# Mutating a minibinder against a Corallococcus DUF2381 protein

The target is a DUF2381 family protein from Corallococcus, possibly a single domain of it.

Target sequence: MRSPLLLLGSLLLLTPACGVDDIAITQRTPVESILMTATESHSERRVHIVARAKPDTEAKLSLLSIHFNAQPNWLQSESGGSEVLPWFRVRLVDERDGQVVQERSTVVEDVASPETLDLGPAVNTEDEVALFEGTYRIEFDRQGPPSGGTVHVLWGAVTEVQTDGDHPERVEVLMTKPSGASAP

The site lies mostly on the target's strands, with neighbouring loops and helices. The binder has 67 residues, with two helices joined by a loop.

Starting binder: NEYLRYKIRRVEEEIEEYEELYEKIYNVNVGGKARKMKFVILRVISLAIAILELRLYGLKEALRRSQ

Predicted structure:
């Protein structure tokens, strides 16, 4: 009789994976640049997400999350050299219920690798649904002294949607900006 | 500017490494309790890539301004 460890090892190798795994679908918005001055110190953007089963399928969504990322950087004015650095605030709002999901702040720094602020998850549903639709507003505020330089904000959003089965073609995930992007 | 081009290449390589890791983990078949852990890990990787994309964009803009 072969040793019990060999039998256990053989059994593990011979057992098939149980069931069909869920599929993850990832979408990212393109990076957008926003310029904020002392007088243009507030800016807003929206992301609309639709995740749904395609017609004629029984697919369900089992998990959905969305994260927003914002990176402020300082662009000195042409007079240069003596500017007091402002404060940057970002707020994430779920427009379905008007709740502020998260708020983050930092002092804007003139560095090669600026800090990236992560906000989320904006959505975290574990209930199975055939459709999710929502709009999220990200608000950018430049605060503090009205120095002549510019806060250069880079931002984007990423979503991950989990669905049952191994047929990603049965589910659509779209992230769009309603009514076009707001001007900076 | 050789420094900015170097940093851009390093960020691009890091993104590629995370994308490869994502694919490897995505293709692991798991069930039960390990399934949630797998998707948490995939979400963390997706977030890391998103943050690196911001950094890459910023470096490319800095290079454009330096020319």
């Amino acid at each position: 009789m072969r040793s019990p460890l060999l039998l256990l090892g053989s059994l593990l190798l011979l057992t098939p994976a149980c069931g069909v795994d869920d599929i993850a679908i990832t979408q990212r918005t393109p990076v957008e640049s926003i310029l904020m001055t002392a007088t243009e110190s507030h800016s807003e953007r929206r992301v609309h997400i639709v995740a749904r089963a395609k017609p004629d399928t029984e697919a369900k969504l089992s998990l959905l999350s969305i994260h927003f990322n914002a990176q402020p950087n300082w662009l000195q004015s042409e007079s240069g050299g003596s500017e007091v650095l402002p404060w940057f605030r970002v707020r994430l709002v779920d427009e379905r219920d008007g709740q502020v999901v998260q708020e983050r702040s930092t002092v804007v720094e003139d560095v090669a690798s600026p800090e990236t602020l992560d906000l989320g998850p904006a959505v975290n549903t574990e209930d199975e649904v055939a459709l999710f639709e929502g709009t999220y507003r990200i608000e950018f505020d430049r605060q503090g002294p009205p120095s002549g330089g510019t806060v250069h904000v880079l931002w984007g959003a990423v979503t991950e949607v989990q669905t049952d089965g191994d047929h990603p073609e049965r589910v659509e995930v779209l992230m769009t900006k309603p009514s076009g992007a707001s001007a900076p | 500017n050789e420094y900015l081009r170097y940093k851009i290449r390093r960020v691009e390589e890091e993104i590629e490494e995370y994308e490869e890791l994502y694919e490897k983990i995505y293709n692991v078949n798991v069930g039960g309790k390990a399934r949630k852990m797998k998707f948490v890990i995939l979400r963390v990787i997706s977030l890391a890539i998103a943050i690196l994309e911001l950094r890459l964009y910023g470096l490319k803009e800095a290079l454009r301004r330096s020319q």

All structures and effects on binding here are computed predictions, not measurements. Each variant is made from, and compared with, the parent, meaning the best design so far. Residues belong to the binder unless marked as the target's.

## Y22F and V28E

Q: Y22, in helix 1, hydrogen-bonds to target T26 and E160; loop residue V28 has no steady contact. How do Y22F and V28E affect complex formation?

A: It is predicted to be strongly disfavoured, with no reliable pose. Losing the tyrosine hydroxyl may be responsible, though V28E could contribute.

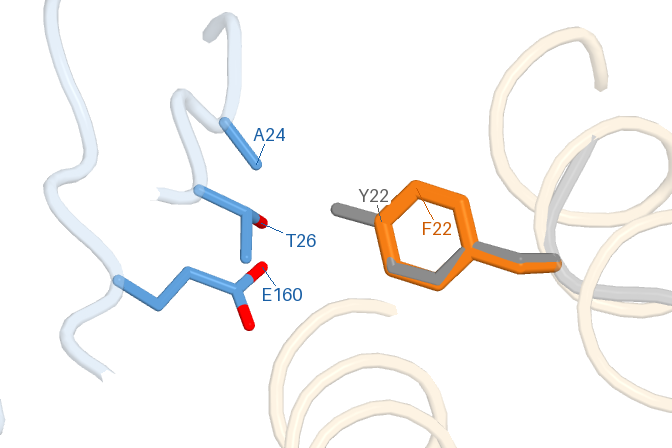
Y22F overlaid on the parent's pose near target A24, T26 and E160, with the old side chain gray, the new orange and target residues blue. In every panel, a dashed line is a polar contact in that particular model; the text counts only contacts that most of the models share.

## A50M

Q: A50, in helix 2, rests against target V158. Is A50M likely to make the binder stickier?

A: No, it is predicted to be less sticky, and its placement is uncertain. Methionine may be too large here.

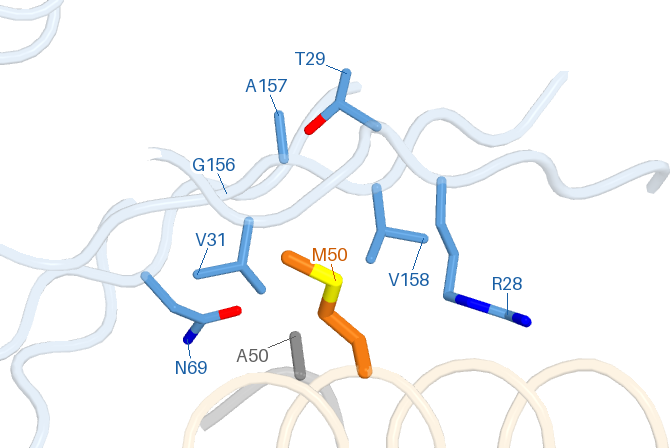
A50M near target V31, N69 and V158.

## Y26F and N29E

Q: Y26, in helix 1, lies against target I23 and A24; loop residue N29 grazes target A17 and D21. Does binding drop with Y26F and N29E?

A: Yes, predicted binding drops, and no convincing pose emerges. Glutamate may repel target D21, but the lost hydroxyl could also matter.

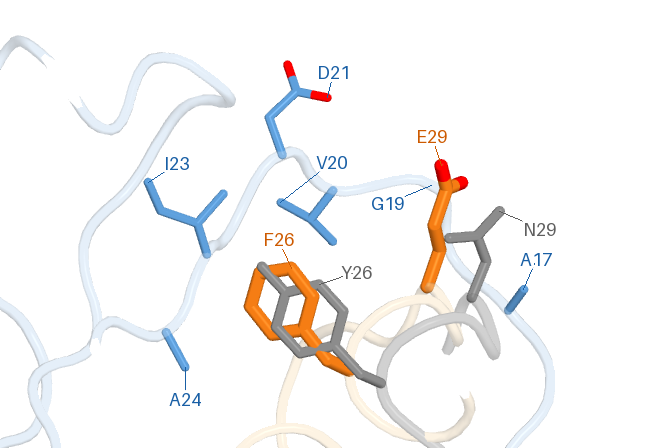
Y26F and N29E near target A17, D21, I23 and A24.

## A50L

Q: Would you expect A50L, at the contact with target V158, to help the binder engage?

A: No, it should hinder engagement. Like methionine, leucine leaves the pose unresolved, suggesting room for only a small side chain.

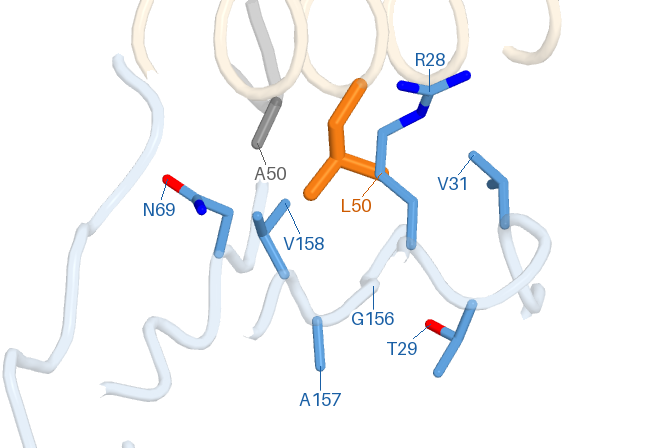
A50L near target V31, G156 and V158.

## N29K

Q: N29 only brushes target A17 and D21. What does N29K do to complex formation?

A: Formation is predicted to be favoured, and this variant becomes the parent. K29 forms a salt bridge with target D21, while F39 gains contact with target V161 and S46 hydrogen-bonds to target T26. Charge complementarity is the likely reason, consistent with the poorer variant containing N29E.

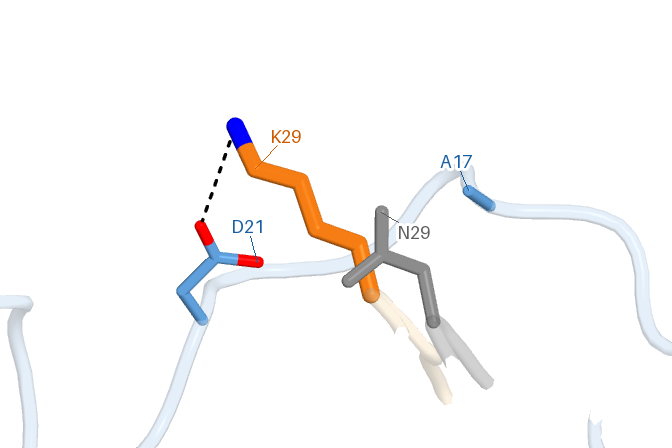
N29K near target A17 and D21.

## E14V and I51Q

Q: E14, in helix 1, grazes target M1; I51, in helix 2, leans on target T116. Are E14V and I51Q likely to make the binder stickier?

A: No, it is expected to be less sticky. V14 has no steady contact, while Q51 stays against target T116 and hydrogen-bonds to target N69. That bond may not repay burying a polar amide, though neither mutation is tested alone.

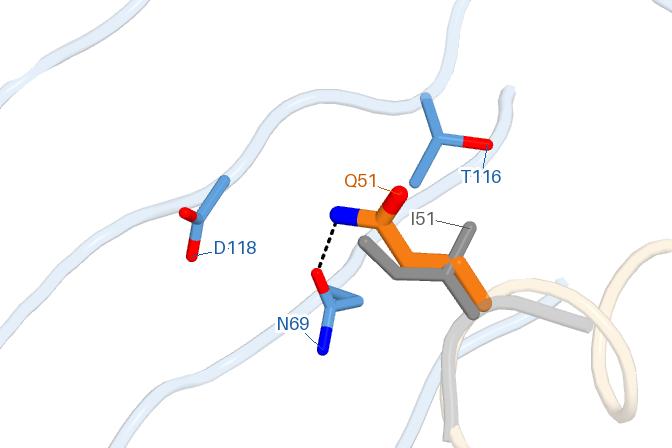
I51Q near target N69, T116 and D118.

## G31E, K38L and R55G

Q: Loop residue G31 lightly touches target P16; in helix 2, K38 skims target D22, and R55 target Q71 and S113. Does binding fall with G31E, K38L and R55G?

A: Yes, predicted binding falls sharply, without a dependable pose. Such faint contacts explain little; removing a flexible loop glycine or putting glycine in a helix may disturb the binder's shape.

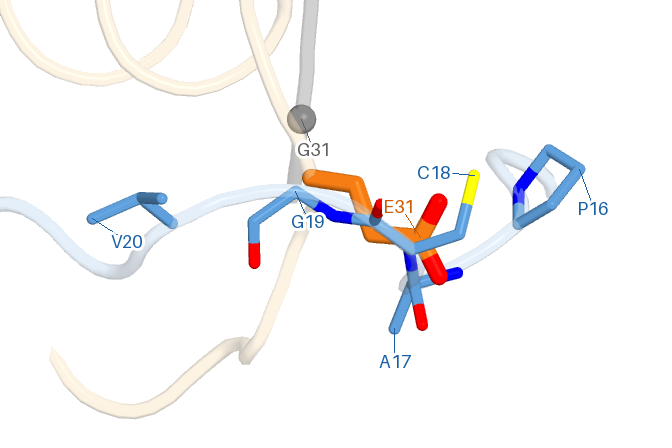
G31E overlaid on the parent's pose near target P16, A17 and V20.

## R35K, L47V and I51M

Q: Along helix 2, R35 forms a salt bridge with target D22, L47 meets target H67 and D118, and I51 meets target T116. Should R35K, L47V and I51M help engagement?

A: Yes, they are predicted to help greatly, and all are carried forward. K35 keeps the salt bridge, V47 touches target H67, and M51 spans target N69, T116 and D118. F39 and R43 gain packing, although E53 loses a salt bridge to target R28. Flexible methionine may fill space that the smaller valine frees, but the credit cannot be divided.

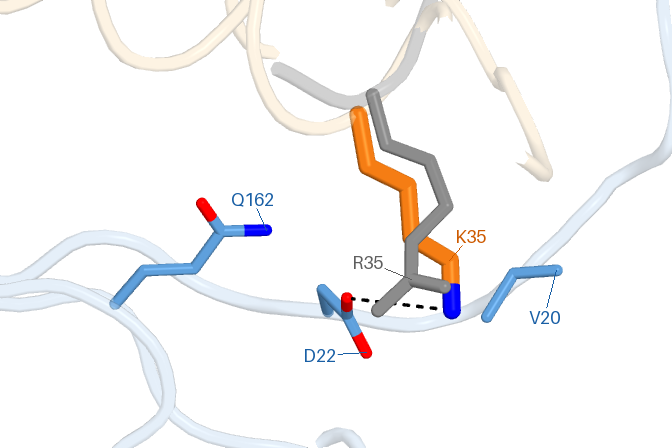
R35K near target V20, D22 and Q162.

## L21E

Q: L21, in helix 1, sits against target L5. What is the outcome of L21E for complex formation?

A: It is predicted to be essentially unaffected, so the parent stays. E21 merely grazes target L6 and L7, suggesting that the leucine contact contributes little.

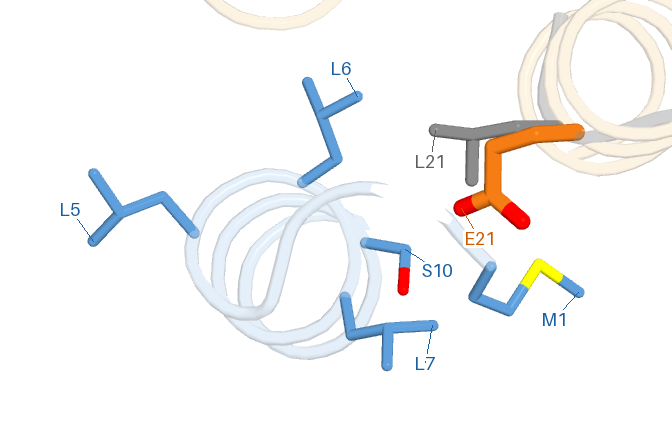
L21E near target L5, L6 and L7.

## F39L and L59Q

Q: In helix 2, F39 nestles among target L63, L64, E160, V161 and Q162, and L59 meets target A112. Are F39L and L59Q likely to increase stickiness?

A: No, predicted stickiness is far lower. L39 retains only target Q162, Q59 skims target S113, and R43 and R55 lose contacts. Leucine probably cannot cover the ring's broad patch, though L59Q may share the blame.

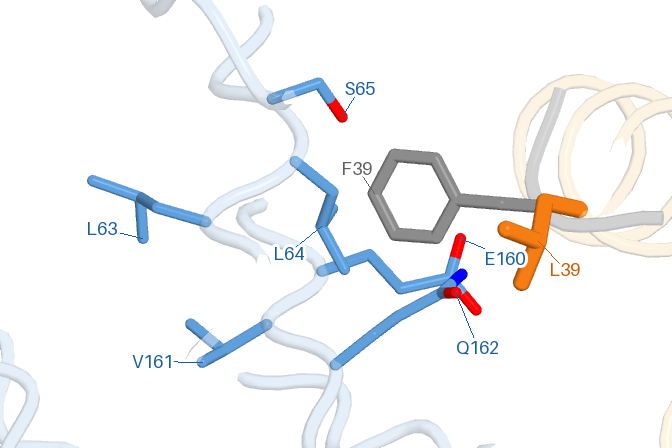
F39L near target L63, L64, V161 and Q162.

## V30H and R43Y

Q: Loop residue V30 contacts target L12; R43, in helix 2, lies along target S65 and H67. Does binding go down with V30H and R43Y?

A: Yes, computed binding goes far down. H30 makes only glancing contacts. Y43 keeps arginine's partners, adding target P121 and a backbone hydrogen bond with target E160. However, Y22 loses target E160 and F39 loses target L63, which may outweigh those gains.

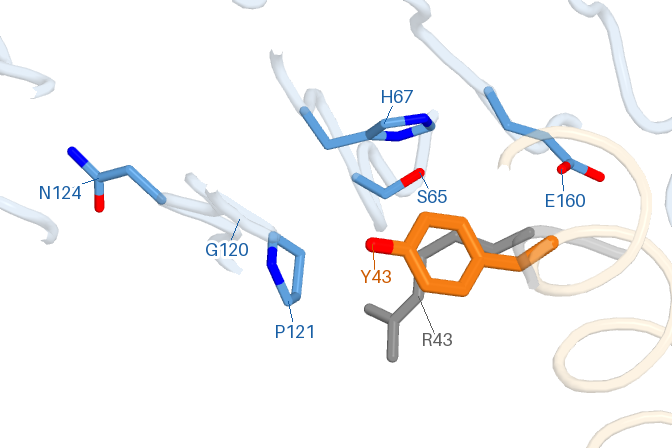
R43Y near target S65, H67, P121 and E160.

## S46A

Q: S46, in helix 2, hydrogen-bonds to target E160. Would you expect S46A to aid engagement?

A: No, modelled engagement is about the same, and the parent is kept. A46 only brushes target T26, V158 and E160, so the serine's bond appears dispensable.

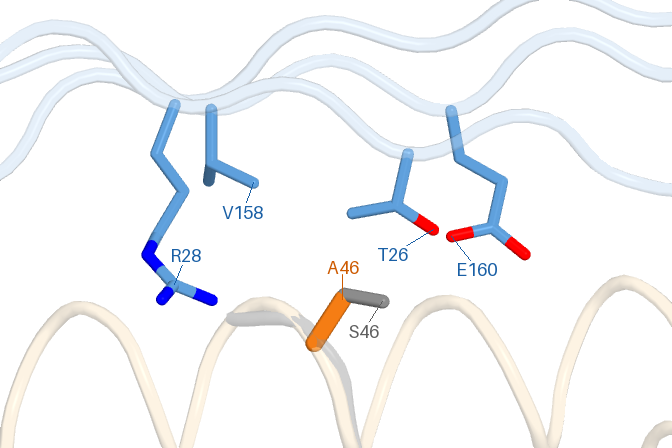
S46A near target T26, V158 and E160.

## K35L

Q: K35 makes a salt bridge with target D22. How does K35L affect complex formation?

A: It is predicted to be disfavoured. L35 still touches target D22 but cannot pair with its charge. F39 shifts from target L64, E160 and V161 toward target D22 and I23. These changes probably cost more than K29 recovers by renewing its bridge to target D21.

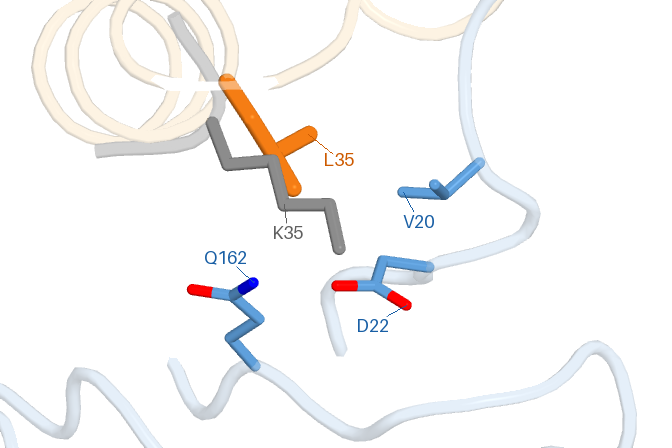
K35L near target V20, D22 and Q162.

## R43Y and R55Y

Q: R43 contacts target S65 and H67; R55 hydrogen-bonds to target S113. Are R43Y and R55Y likely to give a stickier binder?

A: No, it is predicted to be far less sticky, with no trustworthy pose. Both variants containing Y43 fare badly, hinting that a rigid ring fits poorly, but neither isolates it.

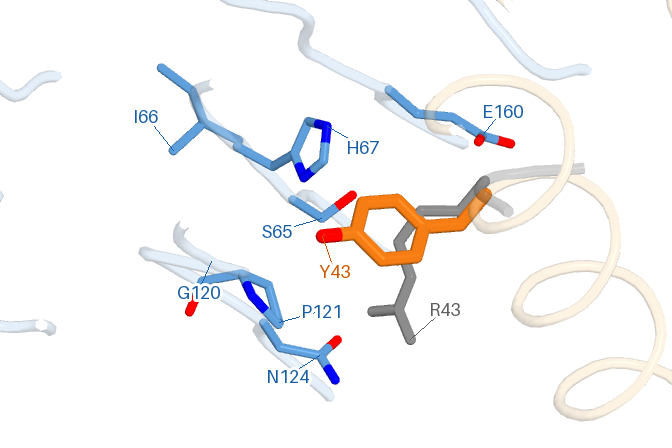
R43Y near target S65, H67, N124 and E160.

## Y22N, R55H and R65E

Q: Y22 hydrogen-bonds to target T26 and E160, and R55 to target S113; R65, in helix 2, rests on target L75. Does binding decline with Y22N, R55H and R65E?

A: Yes, predicted binding declines steeply. N22 and E65 lack steady contacts, H55 touches target S113 without the hydrogen bond, and L59 leaves target A112. Asparagine is probably too short to replace tyrosine, though any of these losses could matter.

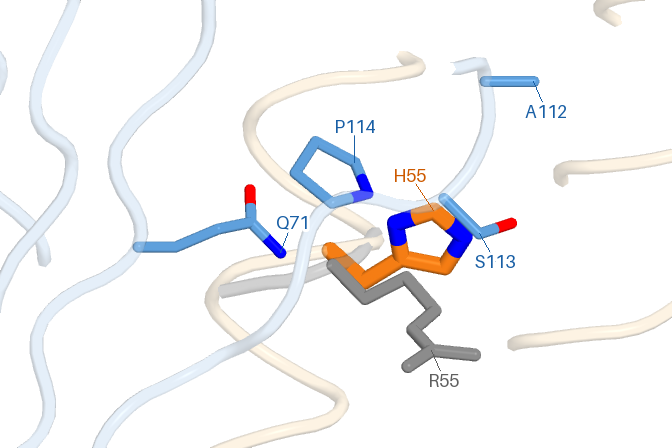
R55H near target Q71, A112 and S113.

## Y26R and R43V

Q: Y26 touches target A24; R43 touches target S65 and H67. Would you expect Y26R and R43V to help the binder engage?

A: Yes, they are expected to help, and this variant becomes the parent. R26 lies against target I23 and hydrogen-bonds to the backbone of target A24. V43 meets target S65 and E160, and K29 regains its bridge to target D21. Arginine may suit this acidic neighbourhood, and compact valine the strand surface, but their separate effects are unknown.

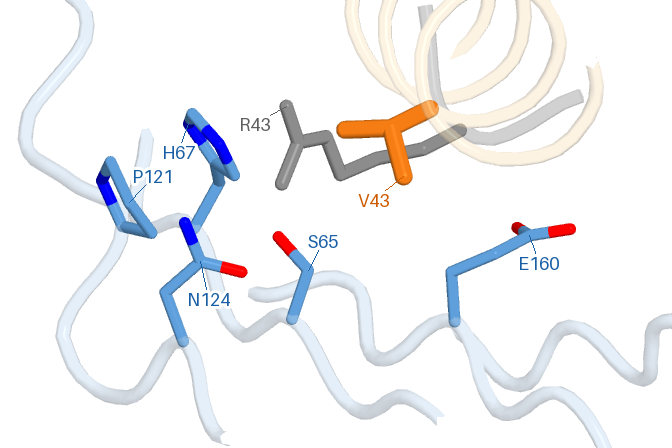
R43V near target S65, H67 and E160.

## K24A, I25V and E61D

Q: K24 and I25, in helix 1, and E61, in helix 2, lack steady target contacts. What do K24A, I25V and E61D do to complex formation?

A: They are predicted to leave it about the same, so the parent stays. Only D61 grazes the target, at H152; these positions seem peripheral.

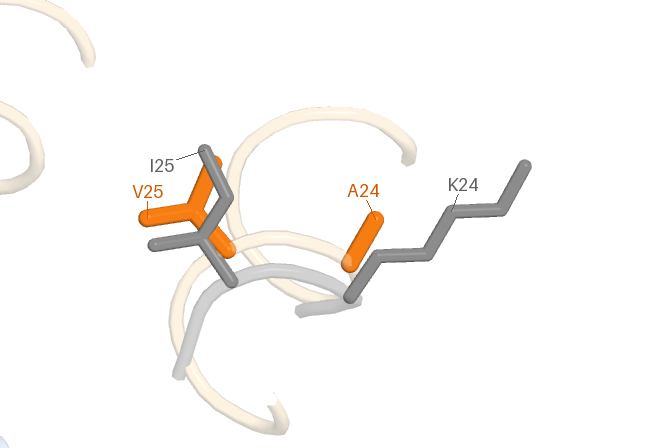
I25V and K24A, with no target residue close enough to draw.

## I25V

Q: I25 has no lasting contact with the target. Is I25V alone likely to make the binder stickier?

A: No, predicted stickiness hardly changes, and the parent is retained. V25 skims target G9 and L12, apparently too lightly to matter.

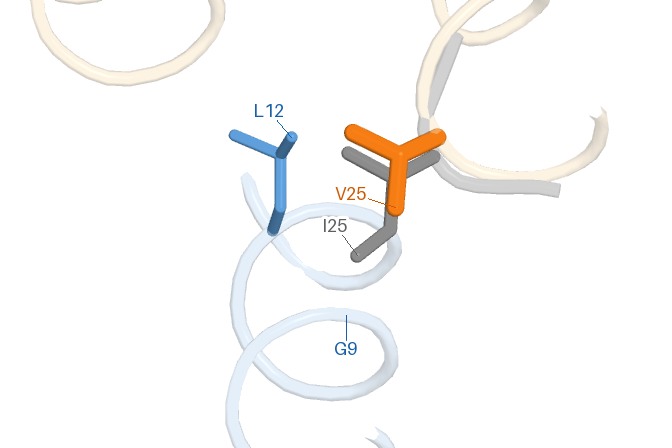
I25V near target G9 and L12.

## The resulting design

The best design carries Y26R, N29K, R35K, R43V, L47V and I51M. Its predicted binding is far better than the starting binder's, and its interface is modelled with confidence.

Final binder: NEYLRYKIRRVEEEIEEYEELYEKIRNVKVGGKAKKMKFVILVVISVAIAMLELRLYGLKEALRRSQ

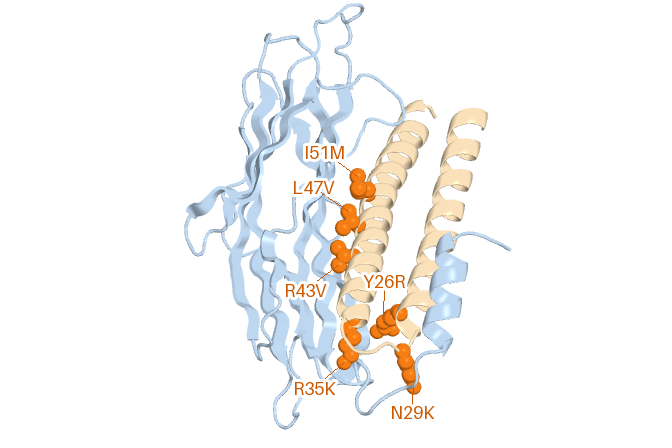
The final complex, with the target pale blue, the binder pale orange and side chains changed from the start as orange spheres.

## What this target wants

The predictions favour a largely hydrophobic face on helix 2: aromatic F39 across target L63 to S65 and E160 to Q162, compact valines at 43 and 47, small A50 against target V158, and flexible M51 reaching target N69, T116 and D118. L54 and Y57 extend this face over target V31 and L154, although neither is varied.

They also favour positive side chains opposite the target's acids: K29 with target D21, K35 with target D22, and the untested K36 with target E126. From helix 1, Y22 hydrogen-bonds to target T26 and E160, and R26 to the backbone of target A24. Positions 21, 24, 25, 46 and 61 tolerate the mutations tried.

The clearest things to avoid, by these predictions, are bulk at 50 and loss of the charge at 35. Evidence from combined mutations also argues, less firmly, against replacing Y22, shrinking F39, or placing glutamate at 29, tyrosine at 43 or glutamine at 51.